Engineer: Which surface of the target does this nanobody cover?

Analyst: A mostly helical patch, with adjoining loops, on a bacterial carboxymuconolactone decarboxylase family protein. All structures and binding effects here come from computation, not measurement.

Engineer: The target sequence is MECRPDLLAANWAKTKATLFAGRLPLTTKVLMGVVVSAVRGSTGTLAPFLRLLISRADVGRPVLAAVMENRLDDPALSPVEGAVLTFARAAAADLRPSKEGLRAAGLDDEEIFEVVATVDLATSLGAFTDGLGIEPELSSP

The starting binder is QVQLQESGGGLVQPGGSLRLSCAASGSISDMYLVGWYRQPPGKQREWVATILSNGITNYADSVKGRFAISRDNAKNTVYLQMNDLKPEDTAVYYCNAFSWDGESWGQGTQVTVSS

Co-folded model of the target and the binder:
């Protein structure tokens, strides 16, 4: 993909800032990516998010099962995980969810900004990669 | 550790049909994402179709309306029905699956569409 290296660099910069920096755990944000991709049918991003998730040693089978089976109220999820993923699911479905559930789970404004940014990243990356018929590289070298 | 075996490839004329099979060594009900990829001659591997454990399917634009992915849990097999085949569909086709044990790839099956 050499037509617009500037656009590819910008997409990677956004990916790095969103997933690999900030206050929310990487695992939580990658789980949001899985949820958004699944809800929107974003075929170019679901497998890459799953690859990134599976490479993490600390994701337990009960958490992954709950997410993949769409049980976001499952007790295997922490209150923060449950709130964040419920928000991401609703946002991906264009339901315009309130941020009050995130605040009730204890997230502050910076963390809520990261939640919204992560949903935005997964949505836009899915549209971009689906439009090109490619899969993004989400793993860091 | 899940092992995947593709079959059903071959030589077919344009407009023809083939059905690829991906047989798994473990239960496919434990595979939450199964997909087909292809590598055309001299090109990078590209995604073709995906089926989730809940039955949702997705397709690359180049194959929408012509290809159909399906699963048969009783036979531990995922299928790719390929209709209205074109020369540009010529590739080695690979099965890919995500399970609780990680990501697995098959060895591939050749599909050649030629008059």
């Amino acid at each position: 993909m050499e037509c617009r290296p500037d656009l590819l660099a910008a997409n990677w910069a956004k990916t790095k800032a969103t997933l690999f920096a900030g206050r929310l755990p990487l695992t939580t944000k990658v789980l949001m990516g899985v949820v958004v991709s699944a809800v929107r049918g974003s075929t170019g991003t679901l497998a890459p998010f799953l690859r990134l998730l599976i490479s993490r040693a600390d994701v337990g089978r009960p958490v992954l099962a709950a997410v993949m089976e769409n049980r976001l109220d499952d007790p295997a999820l922490s209150p923060v995980e449950g709130a964040v993923l419920t928000f991401a699911r609703a946002a991906a479905a264009d339901l315009r969810p309130s941020k009050e559930g995130l605040r009730a789970a204890g997230l502050d404004d910076e963390e809520i900004f990261e939640v919204v940014a992560t949903v935005d990243l997964a949505t836009s990356l899915g549209a971009f990669t689906d439009g090109l018929g490619i899969e993004p590289e989400l793993s860091s070298p | 550790q899940v092992q995947l075996q593709e079959s059903g490839g071959g030589l077919v004329q344009p407009g023809g049909s083939l059905r690829l099979s991906c047989a798994a060594s473990g239960s496919i009900s434990d595979m939450y994402l199964v997909g087909w990829y292809r590598q055309p001659p001299g090109k990078q591997r590209e995604w073709v179709a995906t089926i989730l454990s809940n039955g949702i399917t997705n397709y690359a634009d180049s194959v929408k309306g012509r290809f159909a992915i399906s699963r048969d849990n009783a036979k531990n097999t995922v299928y790719l029905q390929m209709n209205d085949l074109k020369p540009e569909d010529t590739a080695v086709y690979y099965c890919n699956a995500f399970s609780w044990d990680g990501e697995s790839w098959g060895q591939g099956t050749q599909v050649t569409v030629s008059s």

Numbering is sequential along each chain, not by an antibody scheme. Each trial modifies the best design so far, the reference. The first is I56R in CDR2. Is it a predicted downgrade?

Analyst: The starting binder has no reliable pose, so I56 has no known partners. The replacement is essentially a lateral move in the prediction. The pose remains uncertain, and I56 stays.

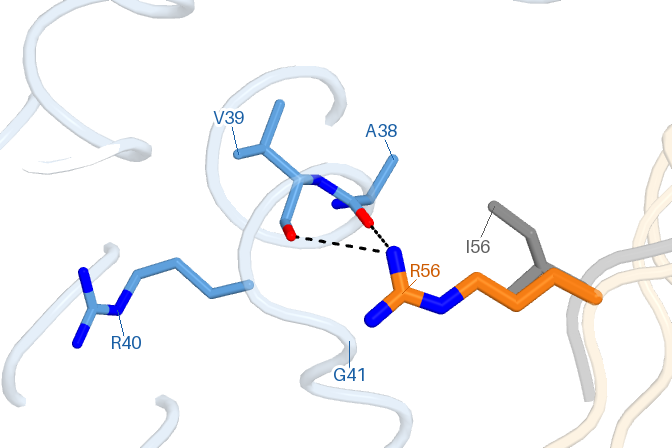
I56R near target A38 to G41, with the old side chain gray, the new one orange and target residues blue. Each close-up shows one of several predicted models, with close polar atoms joined by dashes; the text follows the consensus of the predictions, so the two can differ.

Engineer: Would you keep or drop T50A with S53R, both in CDR2?

Analyst: Neither old residue has dependable contacts yet. Keep the pair; predicted binding improves, and this becomes the reference. A50 rests against target T43, while R53 only grazes target E69. A smaller residue at 50 may let the surfaces meet, but this trial cannot divide the credit.

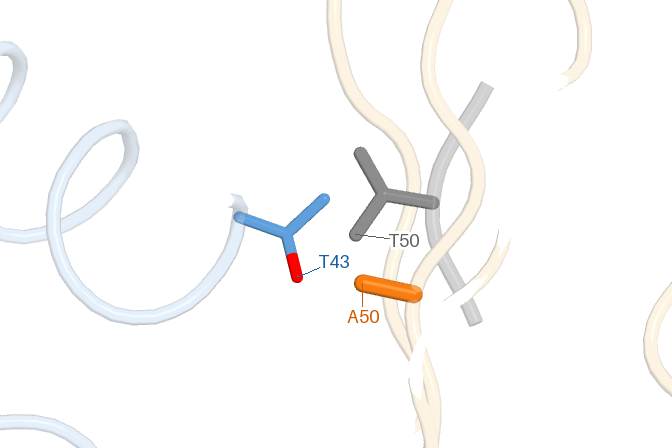
T50A beside target T43.

Engineer: Is N58Q expected to keep, gain or lose binding?

Analyst: N58, in CDR2, hydrogen-bonds to the target's G41 backbone and to T43, which it also lies against. The variant is likely to lose binding, so N58 stays. Glutamine retains the G41 bond but not the T43 bond, and binder W47 and W100 lose contact with target E135 and A65, respectively. The extra methylene probably carries the amide too far to serve both partners.

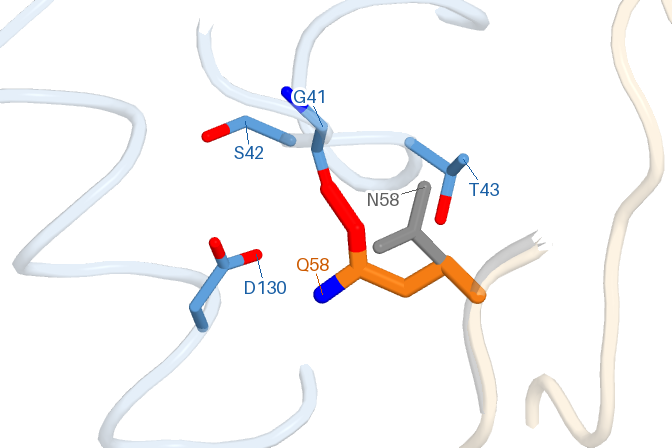
N58Q with target G41, S42, T43 and D130, the old binder laid onto the new pose.

Engineer: Choose a label for E103Y: beneficial, detrimental or neutral.

Analyst: E103, in CDR3, lies against target R51 and forms a salt bridge with it. The predicted label is detrimental, and E103 stays. The variant has no trustworthy pose. Tyrosine lacks the negative charge, which suggests that the salt bridge helps position the binder.

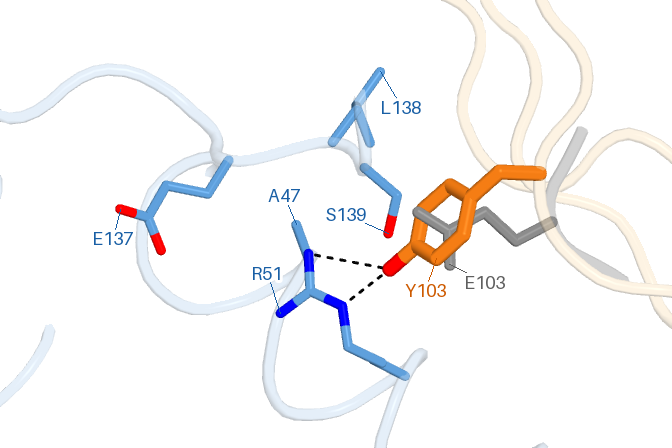
E103Y with target A47, R51 and E137 to S139.

Engineer: Should Y32L, in CDR1, count as a downgrade?

Analyst: Y32 sits against target M68. Yes, a predicted downgrade, so tyrosine stays. Leucine reaches target L50 and L64 as well as M68, so the contacts don't explain the loss. A flat aromatic ring may simply fit better here.

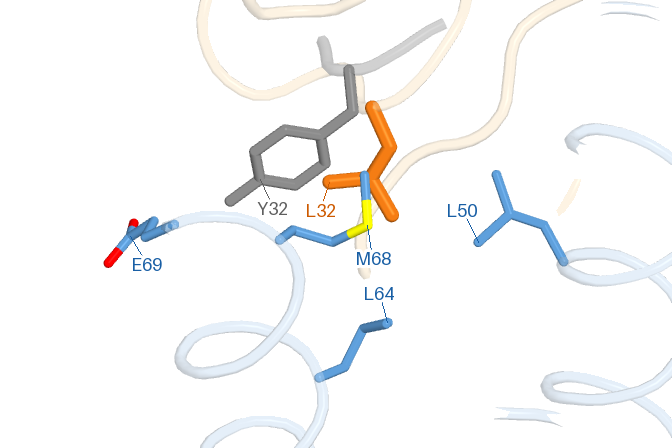
Y32L with target L50, L64, M68 and E69.

Engineer: Keep or drop L33D combined with N58Q?

Analyst: L33, in CDR1, nestles among target T43, L46, A47 and L50, and N58 bonds to G41 and T43. Drop it; predicted binding suffers badly, and no reliable pose remains. N58Q alone costs less, so aspartate probably adds harm by bringing charge into a largely nonpolar patch.

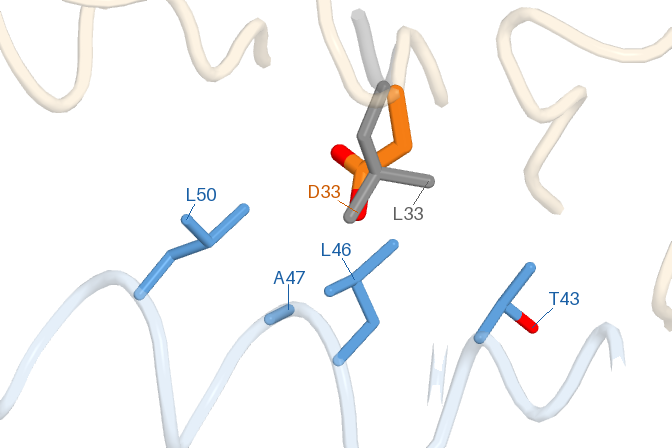
L33D with target T43, L46, A47 and L50, the variant laid onto the earlier design's pose.

Engineer: What is expected of G102L in CDR3?

Analyst: G102 just brushes target I54. The variant is likely to gain binding and becomes the reference. Leucine also only brushes I54, so the contacts offer little explanation. It may restrain the loop, since glycine allows much more backbone freedom.

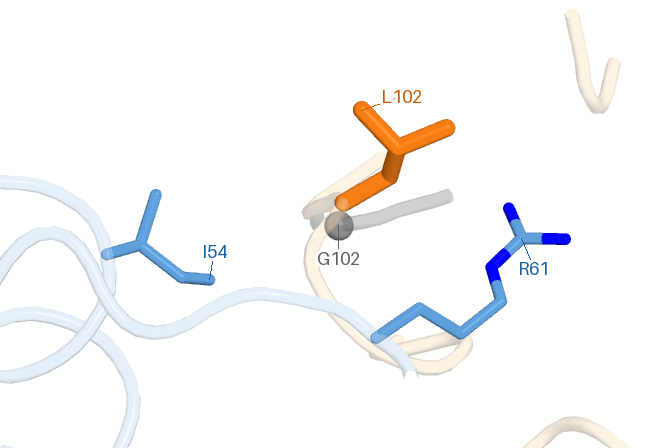
G102L near target I54 and R61.

Engineer: Which label fits L33K?

Analyst: L33 now contacts target T43, L46 and A47. Strongly detrimental, by prediction, so leucine stays. The pose again becomes uncertain. With both charges faring poorly, the likely problem is stripping water from a charged group on a greasy surface.

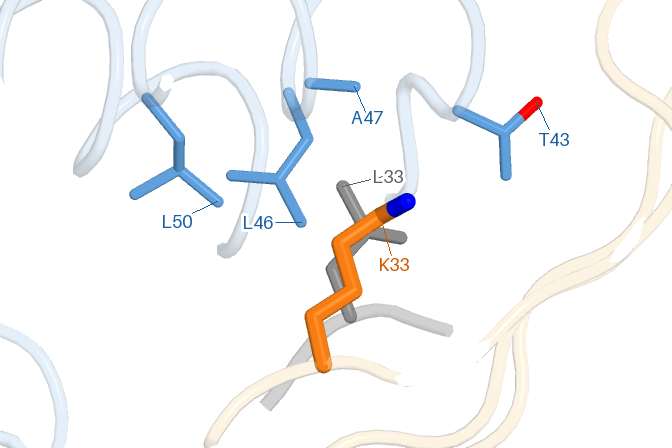
L33K with target T43, L46, A47 and L50.

Engineer: Is A50T, restoring the starting residue, a downgrade?

Analyst: A50 rests on target T43. Yes, a large predicted downgrade, and A50 stays. Threonine still touches T43, but binder L33 loses its contact there, and binder D101 loses its salt bridge to target R61. The branched side chain probably props the surfaces apart. This isolates position 50 and supports alanine's part in the earlier gain, while R53's share remains unknown.

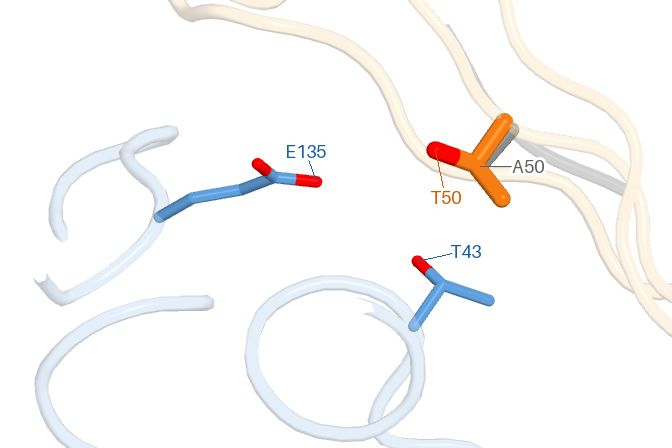
A50T with target T43 and E135.

Engineer: Would you keep or drop W100A in CDR3?

Analyst: W100 lies across target R61, A65 and E69. Keep it; predicted binding improves greatly, making this the reference. Alanine hardly reaches R61, but binder Y32 now touches and hydrogen-bonds to E69, and binder L102 settles against R61. Despite its own contacts, tryptophan apparently keeps its neighbours from seating well.

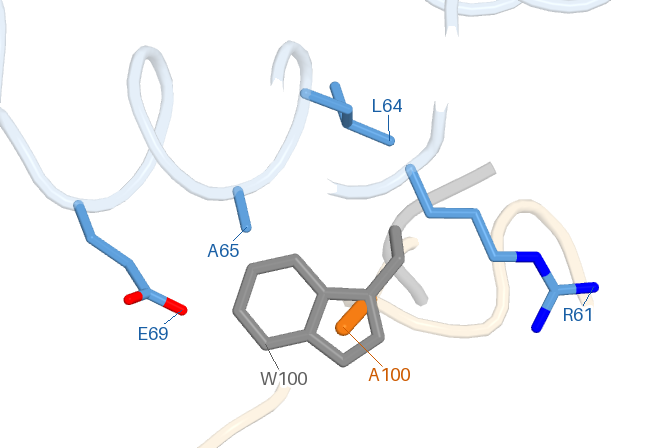
W100A with target R61, L64, A65 and E69.

Engineer: Does Y59N keep, gain or lose binding?

Analyst: Y59, in CDR2, only skims target G133. The variant is likely to keep about the same binding, so the reference stands. Asparagine skims G133 too, suggesting that this position is peripheral.

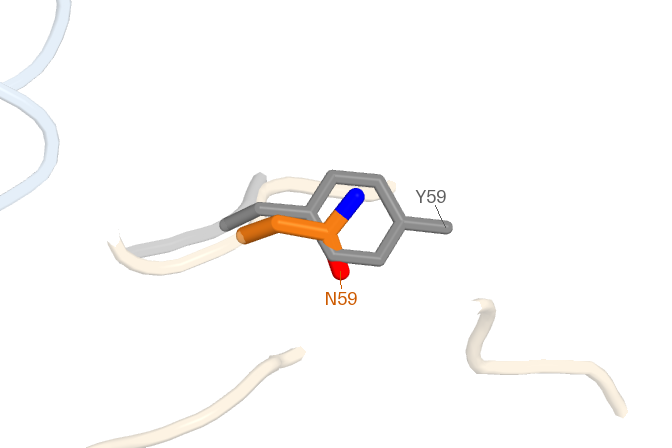
Y59N, with no target residue close enough to be drawn.

Engineer: How would you label L102I?

Analyst: L102 leans on target I54 and R61. Detrimental in the prediction, so leucine stays. Isoleucine holds R61 but loses I54, and a new contact between binder D101 and R61 doesn't compensate. The isomers have the same size, so shape probably matters: leucine branches farther from the backbone and can span both partners.

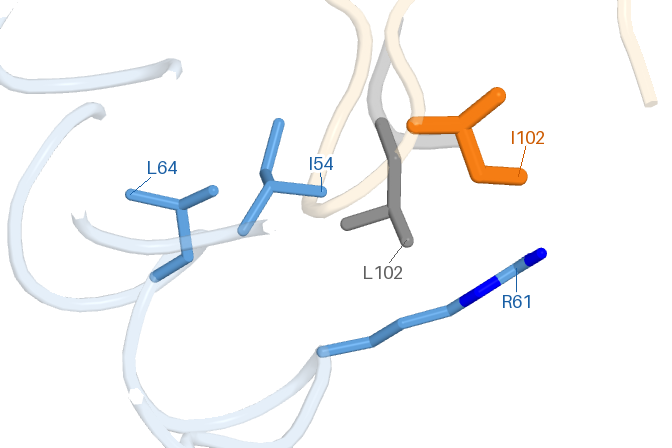
L102I with target I54, R61 and L64.

Engineer: Is Y32L together with Y59I a downgrade?

Analyst: Y32 now contacts target M68 and E69, hydrogen-bonding to the latter, while Y59 skims G133. Yes, a large predicted downgrade, and neither is kept. L32 touches target L46, L50 and M68 but not E69, and I59 has no lasting contact. Binder L52 gains target L46, and binder R53 bonds to the M68 backbone, evidently not enough. Y32L is suspect given its earlier loss, though Y59I may contribute.

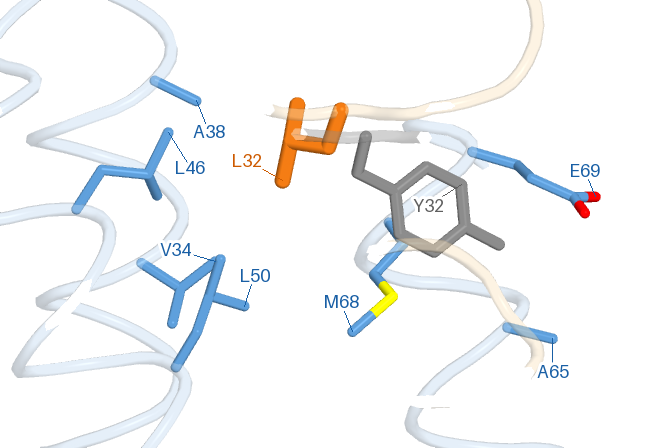
Y32L with target residues including L46, L50, M68 and E69.

Engineer: Keep or drop Y32F with I56Y?

Analyst: Y32 has those same contacts, and I56 rests on target G41. Either way; predicted binding hardly shifts, and the reference stands. F32 gives up E69 and touches target L46, L50 and M68, while Y56 covers target R40 and G41. Binder L52 trades target G41 and T43 for A38, and R53 bonds to the M68 backbone. Phenylalanine has leucine's partners yet fares better, hinting that the ring matters more than the hydroxyl, although Y56 could be masking a loss.

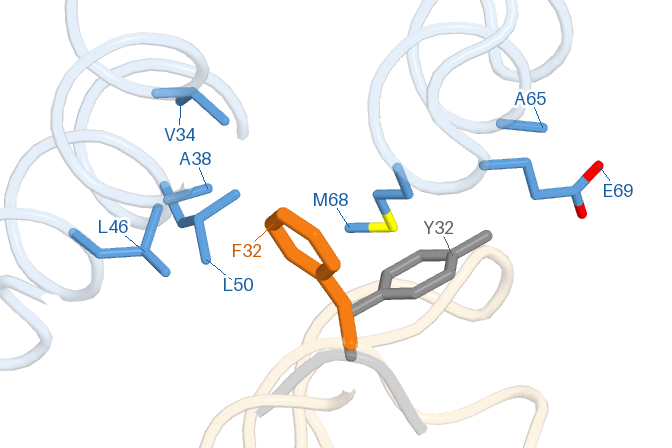
Y32F with target residues including L46, L50, M68 and E69.

Engineer: What should A100E do to binding?

Analyst: A100 makes only glancing contact with target R61. The variant is likely to lose binding, so alanine stays. Glutamate touches target A65 but brings its negative charge close to target E69, and binder I56 loses G41. Repulsion is a plausible cause, as is added bulk, given that alanine also outperforms tryptophan.

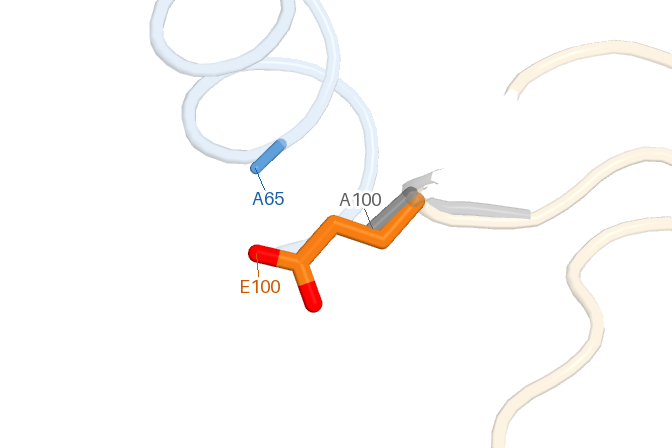
A100E beside target A65.

Engineer: Beneficial, detrimental or neutral for E103R?

Analyst: E103 still forms its salt bridge with target R51. The prediction is strongly detrimental, and glutamate stays. No dependable pose survives. Arginine presumably turns attraction into repulsion, consistent with a larger loss than for uncharged tyrosine.

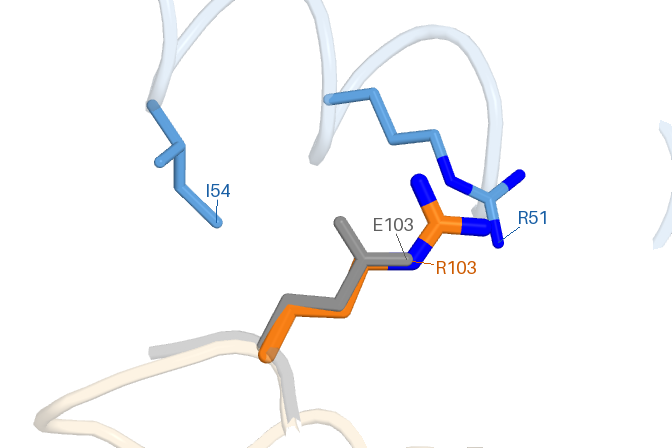
E103R with target R51 and I54, the variant laid onto the earlier design's pose.

Engineer: Should N96S with L102V, both in CDR3, count as a downgrade?

Analyst: N96 grazes target R51, and L102 spans target I54 and R61. Yes, a predicted downgrade, so neither is kept. Serine grazes R51 as before, while valine leaves R61 and scarcely reaches I54. Binder A100 and D101 move against R61, but Y32 loses E69. Valine's short, early-branching shape is a plausible cause, echoing isoleucine, though N96S is never tested alone.

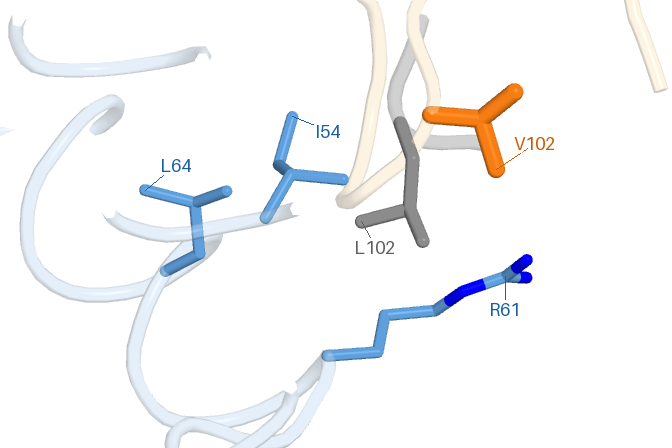
L102V with target I54, R61 and L64.

Engineer: Which design comes out best overall?

Analyst: The one carrying T50A, S53R, W100A and G102L. It has a confidently modelled interface and far better predicted binding than the start.

Its sequence is QVQLQESGGGLVQPGGSLRLSCAASGSISDMYLVGWYRQPPGKQREWVAAILRNGITNYADSVKGRFAISRDNAKNTVYLQMNDLKPEDTAVYYCNAFSADLESWGQGTQVTVSS

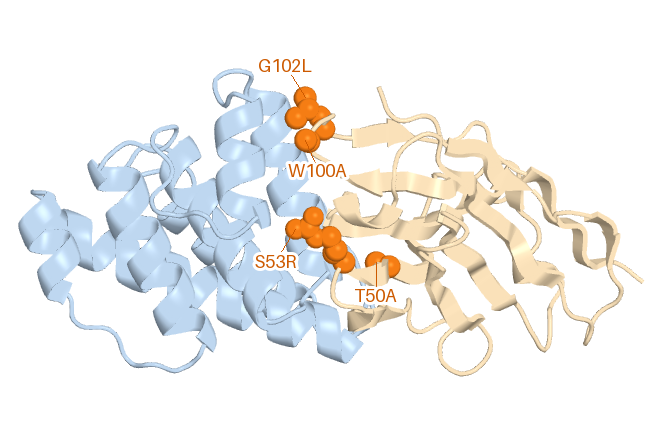
The final complex, target pale blue and binder pale orange, with side chains that differ from the start as orange spheres.

Engineer: What does this target want from a binder?

Analyst: The predictions favor a nonpolar centre with well-matched polar partners around it. Binder L33 covers target T43, L46 and A47, and F98 covers A47, L50, R51 and I54. Acidic E103 and D101 pair with target R51 and R61, respectively. Framework Y37 hydrogen-bonds to target R51 and E135, W47 covers G133 to E135, and L52 rests on G41 and T43. Of these, only 33 and 103 are tested directly.

Elsewhere on the binder, they favor an aromatic ring at 32 beside target M68, asparagine's short amide at 58, leucine at 102, and small alanines at 50 and 100, which seem to let neighbours seat. Positions 56 and 59 look more tolerant. They disfavor charge at 33, loss or reversal of the charge at 103, branching near the backbone at 50 or 102, and bulk or negative charge at 100.